# Antibody side chains against small nuclear ribonucleoprotein F

Small nuclear ribonucleoprotein F is a subunit of the spliceosome's Sm ring. Our site spans a short helix, several strands and their connecting loops. The binder is an antibody Fv.

Target sequence: EDPRNLPLNPKPFLNGLTGKPVMVKLKWGMEYKGYLVSVDGYMNMQLANTEEYIDGALSGHLGEVLIRCNNVLYIRGVEEEEEDGEMRE

Starting binder: VH: QVQLVESGAEVKKPGSSVKVSCKASGGTLRNSGVSWVRQAPGRGLEWMGRFLLFISRTNYAQNFPGRVTITADKSTSTVYMELRSLTSDDTAVYYCARQQGGYYMDVWGQGTMVTVSS VL: AIRMTQSPSTLSASVGDRVTITCRASQTIFDDLAWYQQKPGKAPKLLIYDATSLQSGVPSRFSGSGSGTEFTLTISSLQPDDFATYYCQQYDHTSPWTFGQGTRLEIK

In silico complex, binder last:
Amino acid sequence: EDPRNLPLNPKPFLNGLTGKPVMVKLKWGMEYKGYLVSVDGYMNMQLANTEEYIDGALSGHLGEVLIRCNNVLYIRGVEEEEEDGEMRE
Amino acid sequence: QVQLVESGAEVKKPGSSVKVSCKASGGTLRNSGVSWVRQAPGRGLEWMGRFLLFISRTNYAQNFPGRVTITADKSTSTVYMELRSLTSDDTAVYYCARQQGGYYMDVWGQGTMVTVSS
Amino acid sequence: AIRMTQSPSTLSASVGDRVTITCRASQTIFDDLAWYQQKPGKAPKLLIYDATSLQSGVPSRFSGSGSGTEFTLTISSLQPDDFATYYCQQYDHTSPWTFGQGTRLEIK
Repeated sequence: EDPRNLPLNPKPFLNGLTGKPVMVKLKWGMEYKGYLVSVDGYMNMQLANTEEYIDGALSGHLGEVLIRCNNVLYIRGVEEEEEDGEMRE
Repeated sequence: QVQLVESGAEVKKPGSSVKVSCKASGGTLRNSGVSWVRQAPGRGLEWMGRFLLFISRTNYAQNFPGRVTITADKSTSTVYMELRSLTSDDTAVYYCARQQGGYYMDVWGQGTMVTVSS
Repeated sequence: AIRMTQSPSTLSASVGDRVTITCRASQTIFDDLAWYQQKPGKAPKLLIYDATSLQSGVPSRFSGSGSGTEFTLTISSLQPDDFATYYCQQYDHTSPWTFGQGTRLEIK
């Protein structure tokens, strides 16, 4: 899917990122890295275990963050640091 | 293709507790949640709560206040549901179900019959 | 809690019929609705998610429609395998999640 195409419904794209680590860039330049927990009916995003980045540098740990869709410049998936061997049997 | 296998049927006395297990095989639950849903004989489905494995968070239905605990052992890909202070109204089949792509439940365990009687 | 009301509670139909089951939510759930099929002694099976999306492996005679507070499951041409109980379920981000009371689809 090309995220530039309007008026695409972003919900299927966001639902595919649920449970995964993401990076969200706000229109004001701050970036947030965390797990996408949920997307509400207004397309606002709840992140958990969230880190704030300013100018590419970690500036803080925020825990839970609600990000209004209106403020988002882009969102992308990020790679997890370790493979999940704990969940296999 | 993930499969969920639940522990065997149980017969319990009123006032006791039960702990049902739900083990995943053939895949991973790391980016998923697991819900517990029960069904009394001849009745409909009732959501009890969930465990979100990617952040180790739980949410519970309000109609089981203080009686339900859902935990997970990520090393064995197993999720547990414990229901305490059992009454005969808790006689039901207890299902675990995986949540993917959001909150709908796409893979279900076979169900565990719990019978509460004196 | 968000109450989900299905209608009808029981529906009798013949093979080949077009069947419609309705689910109403007590407040908007946008498109956060799934439909499940359950046969006696078996676990539920996901048919439709996000109100209109067909789950992989589910026959195309099943379709979902609606948004907000009113939702419909349609079976375009009923087959013998479709006689079962059907449940809707809302998964709005507000807890708790709830199911409709079920619709039992019977032969004739």

Heavy- and light-chain residues carry H: and L:, numbered sequentially along each chain; unprefixed residues belong to the target. All structures and changes in binding here are computed, not measured. Each step modifies the baseline, the best design so far.

## 1. H:Phe54→Trp

H:Phe54, in CDR-H2, rests against Gly19, Tyr35 and Val37. Swapping it for tryptophan makes predicted binding weaker. No reliable pose emerges; the larger ring may not fit this patch.

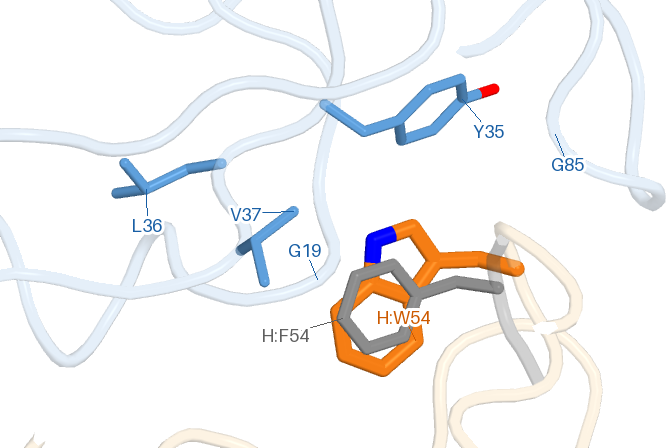
H:Phe54→Trp near Gly19, Tyr35 and Val37, with the old side chain gray, the new one orange and target residues blue. Each close-up shows one of several predicted models, with close polar atoms joined by dashes; the text follows the consensus of the predictions, so the two can differ.

## 2. H:Leu29→Asn

H:Leu29, in CDR-H1, has no lasting target contact. Asparagine here is a predicted loss for binding, and the placement becomes uncertain. Contacts cannot explain this, though leucine may support the loop from within.

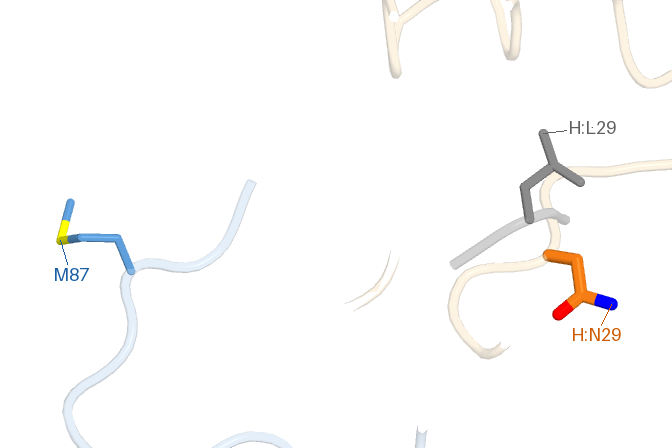
H:Leu29→Asn, shown with Met87.

## 3. H:Arg30→Ile

Next door, H:Arg30 grazes Glu80 and Asp84. Swap in isoleucine and we expect a weaker binder. Its pose is unresolved, but positive charge plausibly helps beside the target's acidic tail.

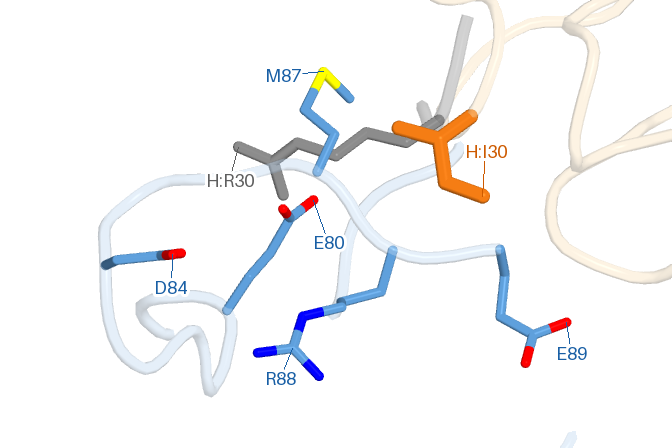
H:Arg30→Ile, shown with Glu80 and Asp84.

## 4. L:Asp32→Tyr

L:Asp32, in CDR-L1, forms a salt bridge with Lys11. Under the tyrosine variant, predicted interaction with the target is essentially unaffected. The ring lies against Lys11 and Asp40, and hydrogen bonds reach the backbone of Val39 and Asp40, perhaps offsetting the lost bridge. We keep the starting design.

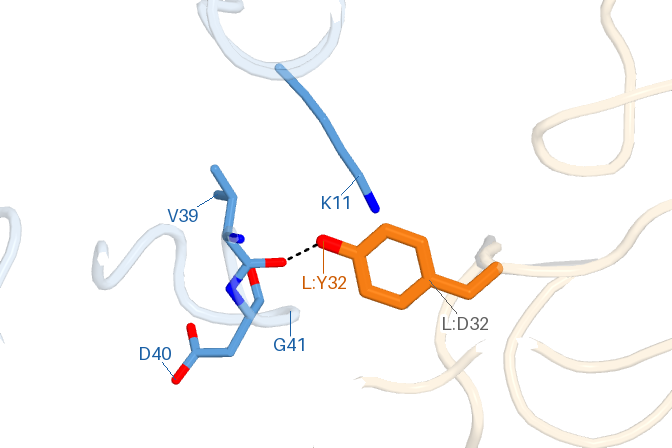
L:Asp32→Tyr among Lys11, Val39, Asp40 and Gly41.

## 5. H:Leu29→Asp / H:Arg57→Ser / H:Gly102→Ser

H:Leu29 has no steady partner, H:Arg57 in CDR-H2 pairs with Glu64, and H:Gly102 in CDR-H3 brushes Asn15 and Thr18. Computed for this trio: weaker binding, without a dependable pose. Losing a salt bridge or disturbing either of the other loops could be responsible.

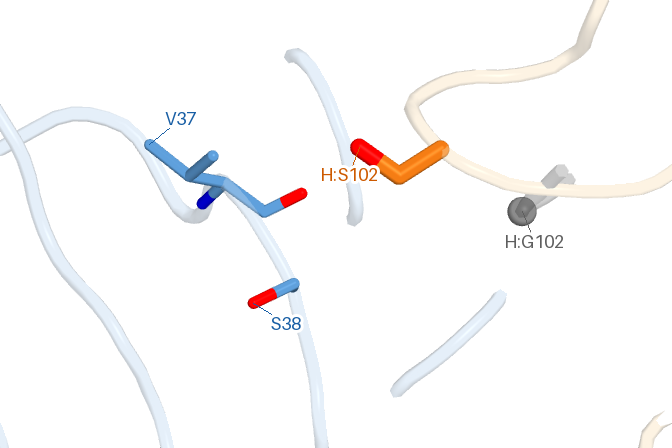
H:Gly102→Ser overlaid on the baseline pose near Val37 and Ser38.

## 6. H:Leu52→Gly / H:Gly101→Ala / L:Asp50→Arg

H:Leu52 skims Val37, H:Gly101 skims Asn15, and L:Asp50 in CDR-L2 hydrogen-bonds to Asn15. I'd call this set a heavy loser for predicted binding. The model finds no convincing arrangement. Arginine near Lys11 may be repelled, although that swap is not tested alone.

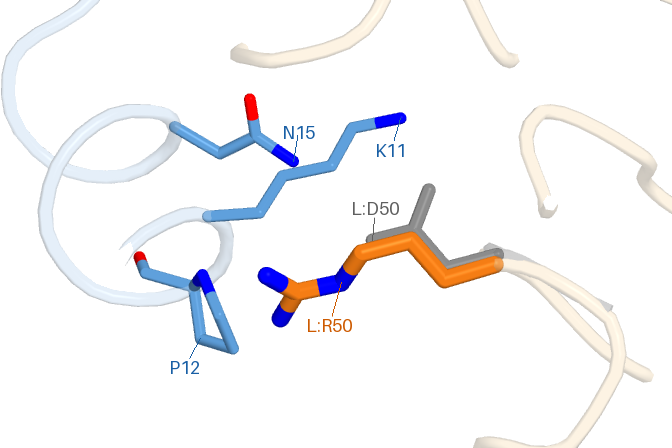
L:Asp50→Arg overlaid on the baseline pose near Lys11, Pro12 and Asn15.

## 7. H:Gly27→Pro / L:Phe30→Asp / L:Asp32→Thr

H:Gly27 makes no steady contact, L:Phe30 in CDR-L1 covers Gly41 and Tyr42, and L:Asp32 pairs with Lys11. These swaps make predicted binding much weaker and leave the pose undetermined. One suspect is the exchange of a hydrophobic ring for a negative charge near Asp40.

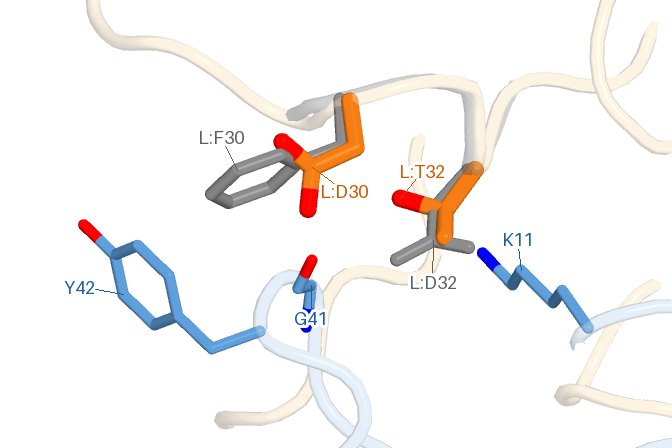
L:Phe30→Asp / L:Asp32→Thr overlaid on the baseline pose near Lys11, Gly41 and Tyr42.

## 8. H:Arg57→Tyr / L:Phe30→Leu

The outgoing residues supply the Glu64 salt bridge and the packing on Gly41 and Tyr42, respectively. The pair of swaps is a large computed loss for binding. With two contacts altered and no trustworthy structure, we cannot divide the blame.

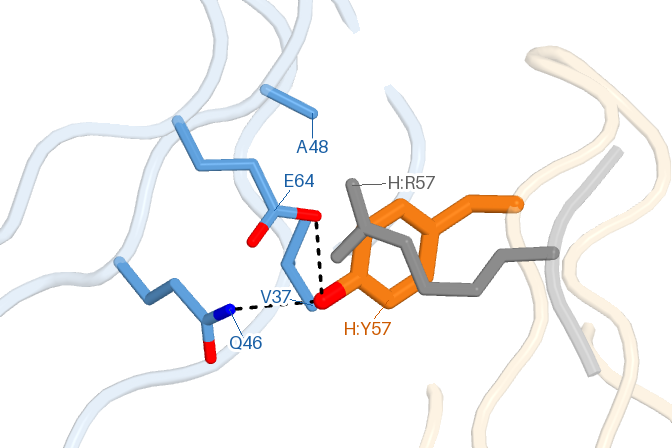
H:Arg57→Tyr near Val37, Gln46, Ala48 and Glu64.

## 9. H:Ile55→Trp / H:Gly102→Pro / L:Asp32→Glu

H:Ile55 sits against Tyr35 and Ala48, H:Gly102 lightly meets Asn15 and Thr18, and L:Asp32 pairs with Lys11. Swap in all three and the binder ends up far weaker in the prediction, with no settled pose. Tryptophan may crowd its patch, while proline restricts CDR-H3 and removes a backbone hydrogen-bond donor.

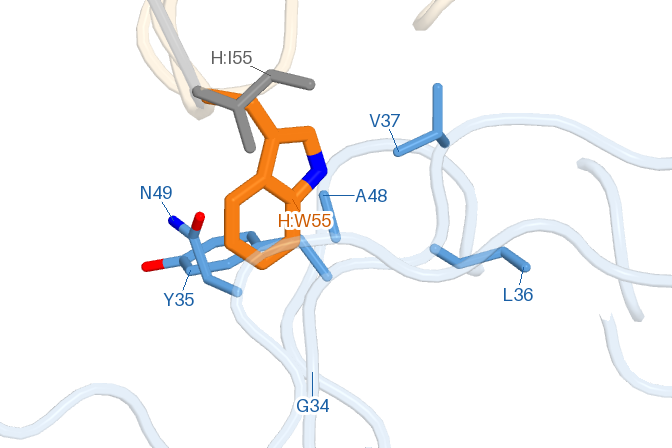
H:Ile55→Trp overlaid on the baseline pose near Tyr35, Val37, Ala48 and Asn49.

## 10. H:Tyr103→Leu / L:Phe30→Ile

H:Tyr103, in CDR-H3, leans on Ser38, and L:Phe30 on Gly41 and Tyr42. Under this variant, interaction with the target is predicted to be favoured, and it becomes the baseline.

The pose shifts. H:Leu103 reaches Asn15 and Thr18 as well as Ser38, and L:Ile30 adds Asp40 to its predecessor's contacts. H:Gln100 and L:Asp31 gain hydrogen bonds to the backbone of Asn15 and Gly41, respectively. Smaller hydrophobic side chains may let the surfaces settle closer, but the credit belongs to the pair.

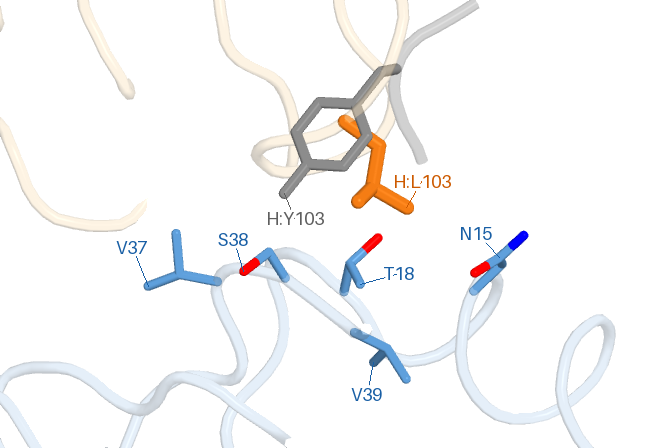
H:Tyr103→Leu near Asn15, Thr18 and Ser38.

## 11. H:Leu29→Ser / H:Arg57→Thr / L:Ile30→Tyr

H:Leu29 still lacks a steady partner, H:Arg57 now engages Asn49 and Glu64, and L:Ile30 covers Asp40, Gly41 and Tyr42. Computed for these swaps: much weaker binding. No credible pose results. Another polar residue at H:29 may unsettle its loop, though either companion swap could also hurt.

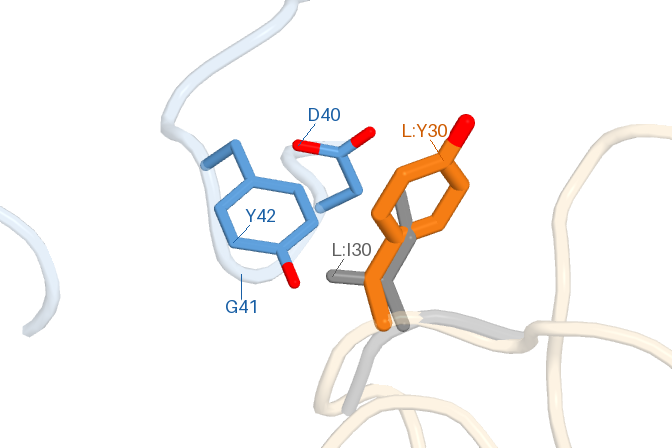
L:Ile30→Tyr beside Asp40, Gly41 and Tyr42.

## 12. H:Thr58→Pro / H:Gln100→Lys / L:His93→Phe

H:Thr58 has no regular target contact, H:Gln100 bonds to the Asn15 backbone, and L:His93 in CDR-L3 touches Gln46 and Leu66. I'd call this combination a winner for predicted binding, and all three swaps carry forward.

L:Phe93 spreads across Ser38, Asp40, Gln46 and Leu66. H:Lys100 gives up the hydrogen bond and only grazes Asn15 and Thr18, while H:Pro58 makes no steady contact. Broader packing by the nonpolar ring is a plausible explanation, though its effect is not isolated.

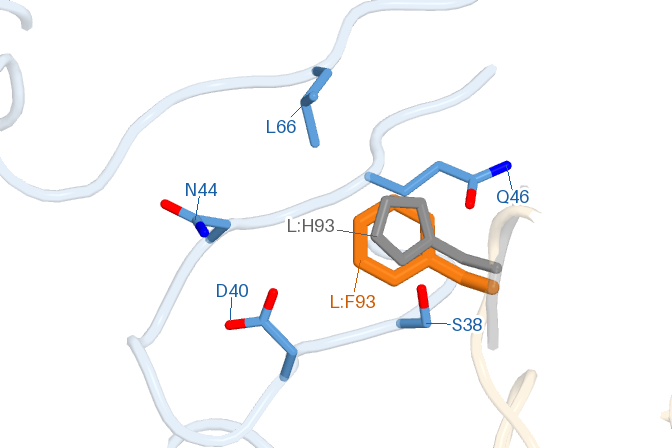
L:His93→Phe among Ser38, Asp40, Asn44, Gln46 and Leu66.

## 13. L:Asp32→Ser

In the current baseline, L:Asp32 no longer pairs with Lys11 and merely brushes Val39, Asp40 and Gly41. Serine makes predicted binding stronger, so we keep it.

L:Ser32 itself hardly touches Asp40, but L:Phe93 gains Val39 and Asn44, while H:Arg57 loses its Glu64 bridge. Removing a negative charge near Asp40 may let the light chain seat better. Tyrosine also removed that charge in step 4 without a predicted gain, but it is bulkier and replaced a working salt bridge.

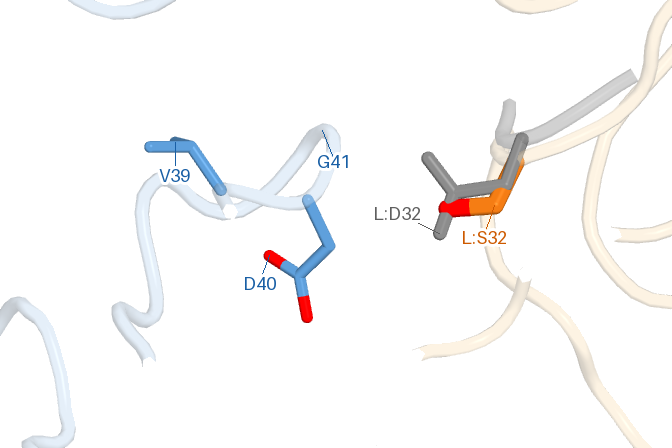
L:Asp32→Ser beside Val39, Asp40 and Gly41.

## 14. H:Leu103→Ser / L:Phe93→Asp

H:Leu103 packs against Asn15, Thr18 and Ser38; L:Phe93 spans Ser38 to Asp40, Asn44, Gln46 and Leu66. Replacing both is a major predicted loss for binding.

H:Ser103 has no lasting contact, and L:Asp93 offers just a hydrogen bond to Ser38. H:Lys100 loses its packing on Asn15, and H:Gly102 its backbone bond with Val37. Salt bridges form from H:Arg57 to Glu64 and L:Asp31 to Lys11, but apparently cannot replace the lost packing.

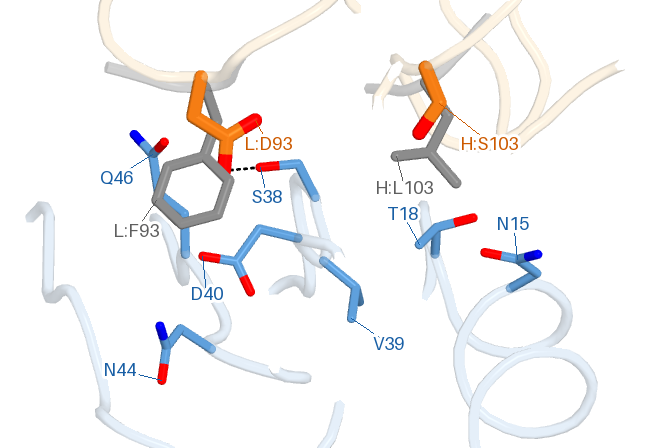
L:Phe93→Asp / H:Leu103→Ser with Asn15, Thr18, Ser38, Asp40 and Gln46.

## 15. H:Phe54→Pro / H:Leu103→Ile

H:Phe54 covers Gly19, Tyr35 and Val37, and H:Leu103 covers Asn15, Thr18 and Ser38. Swap in proline and isoleucine and we expect a much weaker binder. The pose is unreliable. Losing the aromatic ring seems the more drastic change, but isoleucine's branching near the backbone could matter too.

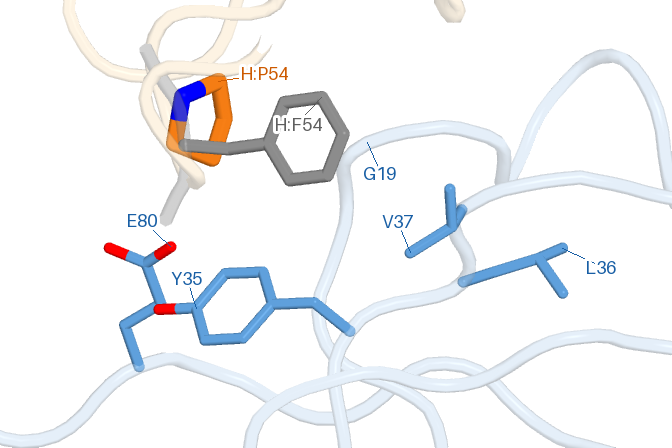
H:Phe54→Pro near Gly19, Tyr35 and Val37.

## 16. H:Arg50→Asn / L:Asp50→Tyr / L:Phe93→Val

H:Arg50 skims Val37, L:Asp50 now salt-bridges Lys11 and hydrogen-bonds to Asn15, and L:Phe93 fills its patch around Gln46. Under this variant, modelled interaction is strongly disfavoured.

H:Asn50 has no steady contact, L:Val93 retains only Gln46, and H:Leu103 loses Asn15. L:Tyr50 still touches Lys11 and bonds to Asn15 and the Val39 backbone, but cannot form a salt bridge. The two bridges seen in step 14 return, and H:Tyr104 bonds to Asn15. Again, added polar contacts seem unable to offset reduced packing.

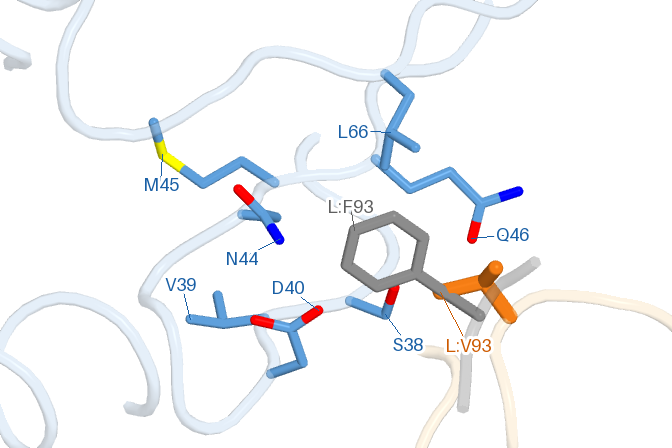
L:Phe93→Val among Ser38, Asp40, Asn44, Gln46 and Leu66.

## 17. L:Tyr49→Ser / L:Asp50→Leu

Framework residue L:Tyr49 grazes Asn15, while L:Asp50 holds both Lys11 and Asn15. Computed for this pair: far weaker binding.

L:Ser49 makes no steady contact, and L:Leu50 simply rests on Asn15, even as L:Asp31 picks up a bridge to Lys11. This polar spot probably needs the charge and hydrogen bonding that leucine lacks, though losing the tyrosine may contribute.

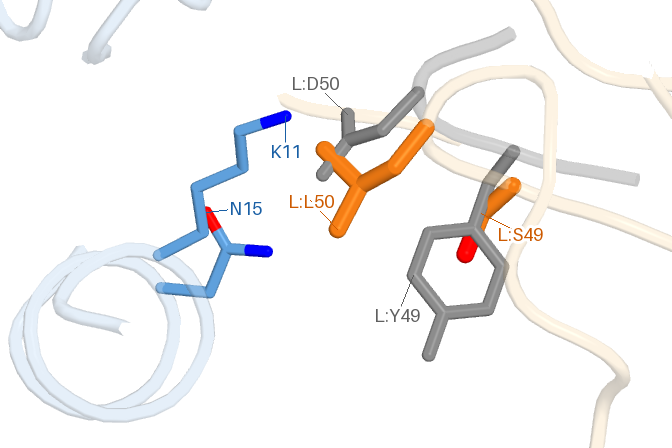
L:Tyr49→Ser / L:Asp50→Leu beside Lys11 and Asn15.

## 18. H:Arg57→Lys / L:Ile30→Tyr

H:Arg57 hydrogen-bonds to Asn49, and L:Ile30 lies against Asp40, Gly41 and Tyr42. I'd call these swaps a loser for predicted binding.

H:Lys57 keeps the charge but has no steady partner, and L:Tyr30 retains Asp40 and Tyr42 while losing Gly41. Arginine's hydrogen-bonding geometry, isoleucine's compact fit, or both may be missed.

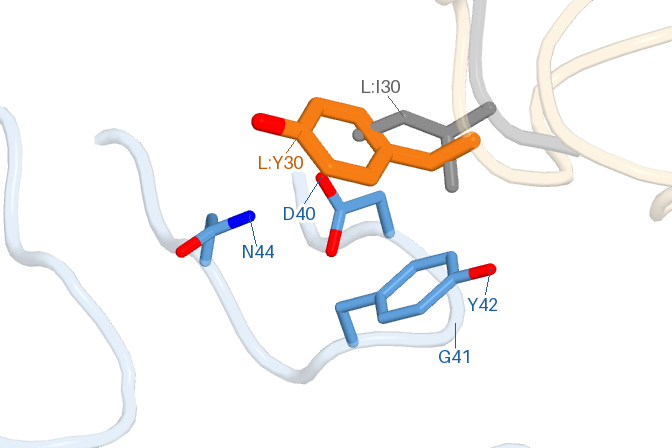
L:Ile30→Tyr near Asp40, Gly41, Tyr42 and Asn44.

## The resulting design and what the target wants

The best design comes from step 13 and carries H:Thr58→Pro / H:Gln100→Lys / H:Tyr103→Leu / L:Phe30→Ile / L:Asp32→Ser / L:His93→Phe. It is predicted to bind far better than the start, with a confidently modelled interface.

Final binder: VH: QVQLVESGAEVKKPGSSVKVSCKASGGTLRNSGVSWVRQAPGRGLEWMGRFLLFISRPNYAQNFPGRVTITADKSTSTVYMELRSLTSDDTAVYYCARQKGGLYMDVWGQGTMVTVSS VL: AIRMTQSPSTLSASVGDRVTITCRASQTIIDSLAWYQQKPGKAPKLLIYDATSLQSGVPSRFSGSGSGTEFTLTISSLQPDDFATYYCQQYDFTSPWTFGQGTRLEIK

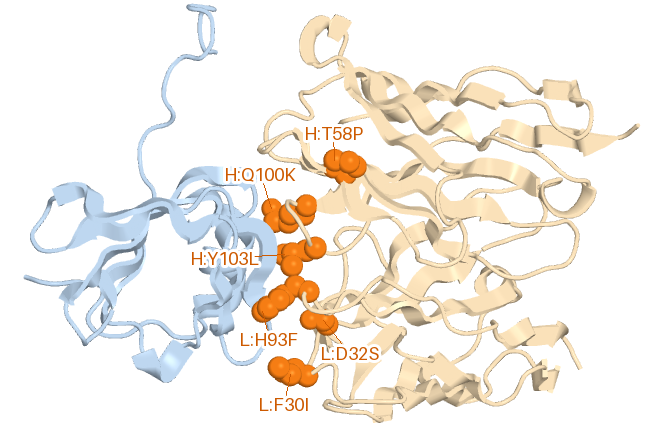
The final complex, with the target pale blue, the binder pale orange and side chains that differ from the start as orange spheres.

The predictions favour well-fitted hydrophobic side chains along the target's strands and neighbouring loops: H:Phe54 and H:Ile55 around Tyr35, H:Leu103 between Asn15 and Ser38, L:Ile30 on Gly41 and Tyr42, and L:Phe93 from Ser38 across to Leu66.

Around this packing they favour matched polar groups: L:Asp50 for Lys11 and Asn15, H:Arg30 and H:Asn31 for Glu80, and H:Arg57 for Asn49. H:Asn31, H:Gly102 and L:Asp31 also bond to the backbone at Gly19, Val37 and Gly41, respectively. In this pose, L:32 does better with small, neutral serine than with aspartate.

Avoid tryptophan at H:54, polar replacements for H:Leu29 and loss of the positive charge at H:30. On the less certain evidence of combined swaps, also avoid shrinking L:Phe93, making H:103 polar, or replacing H:Gly102, H:Arg57 or L:Asp50. Extra salt bridges do not appear to repay lost packing in these predictions.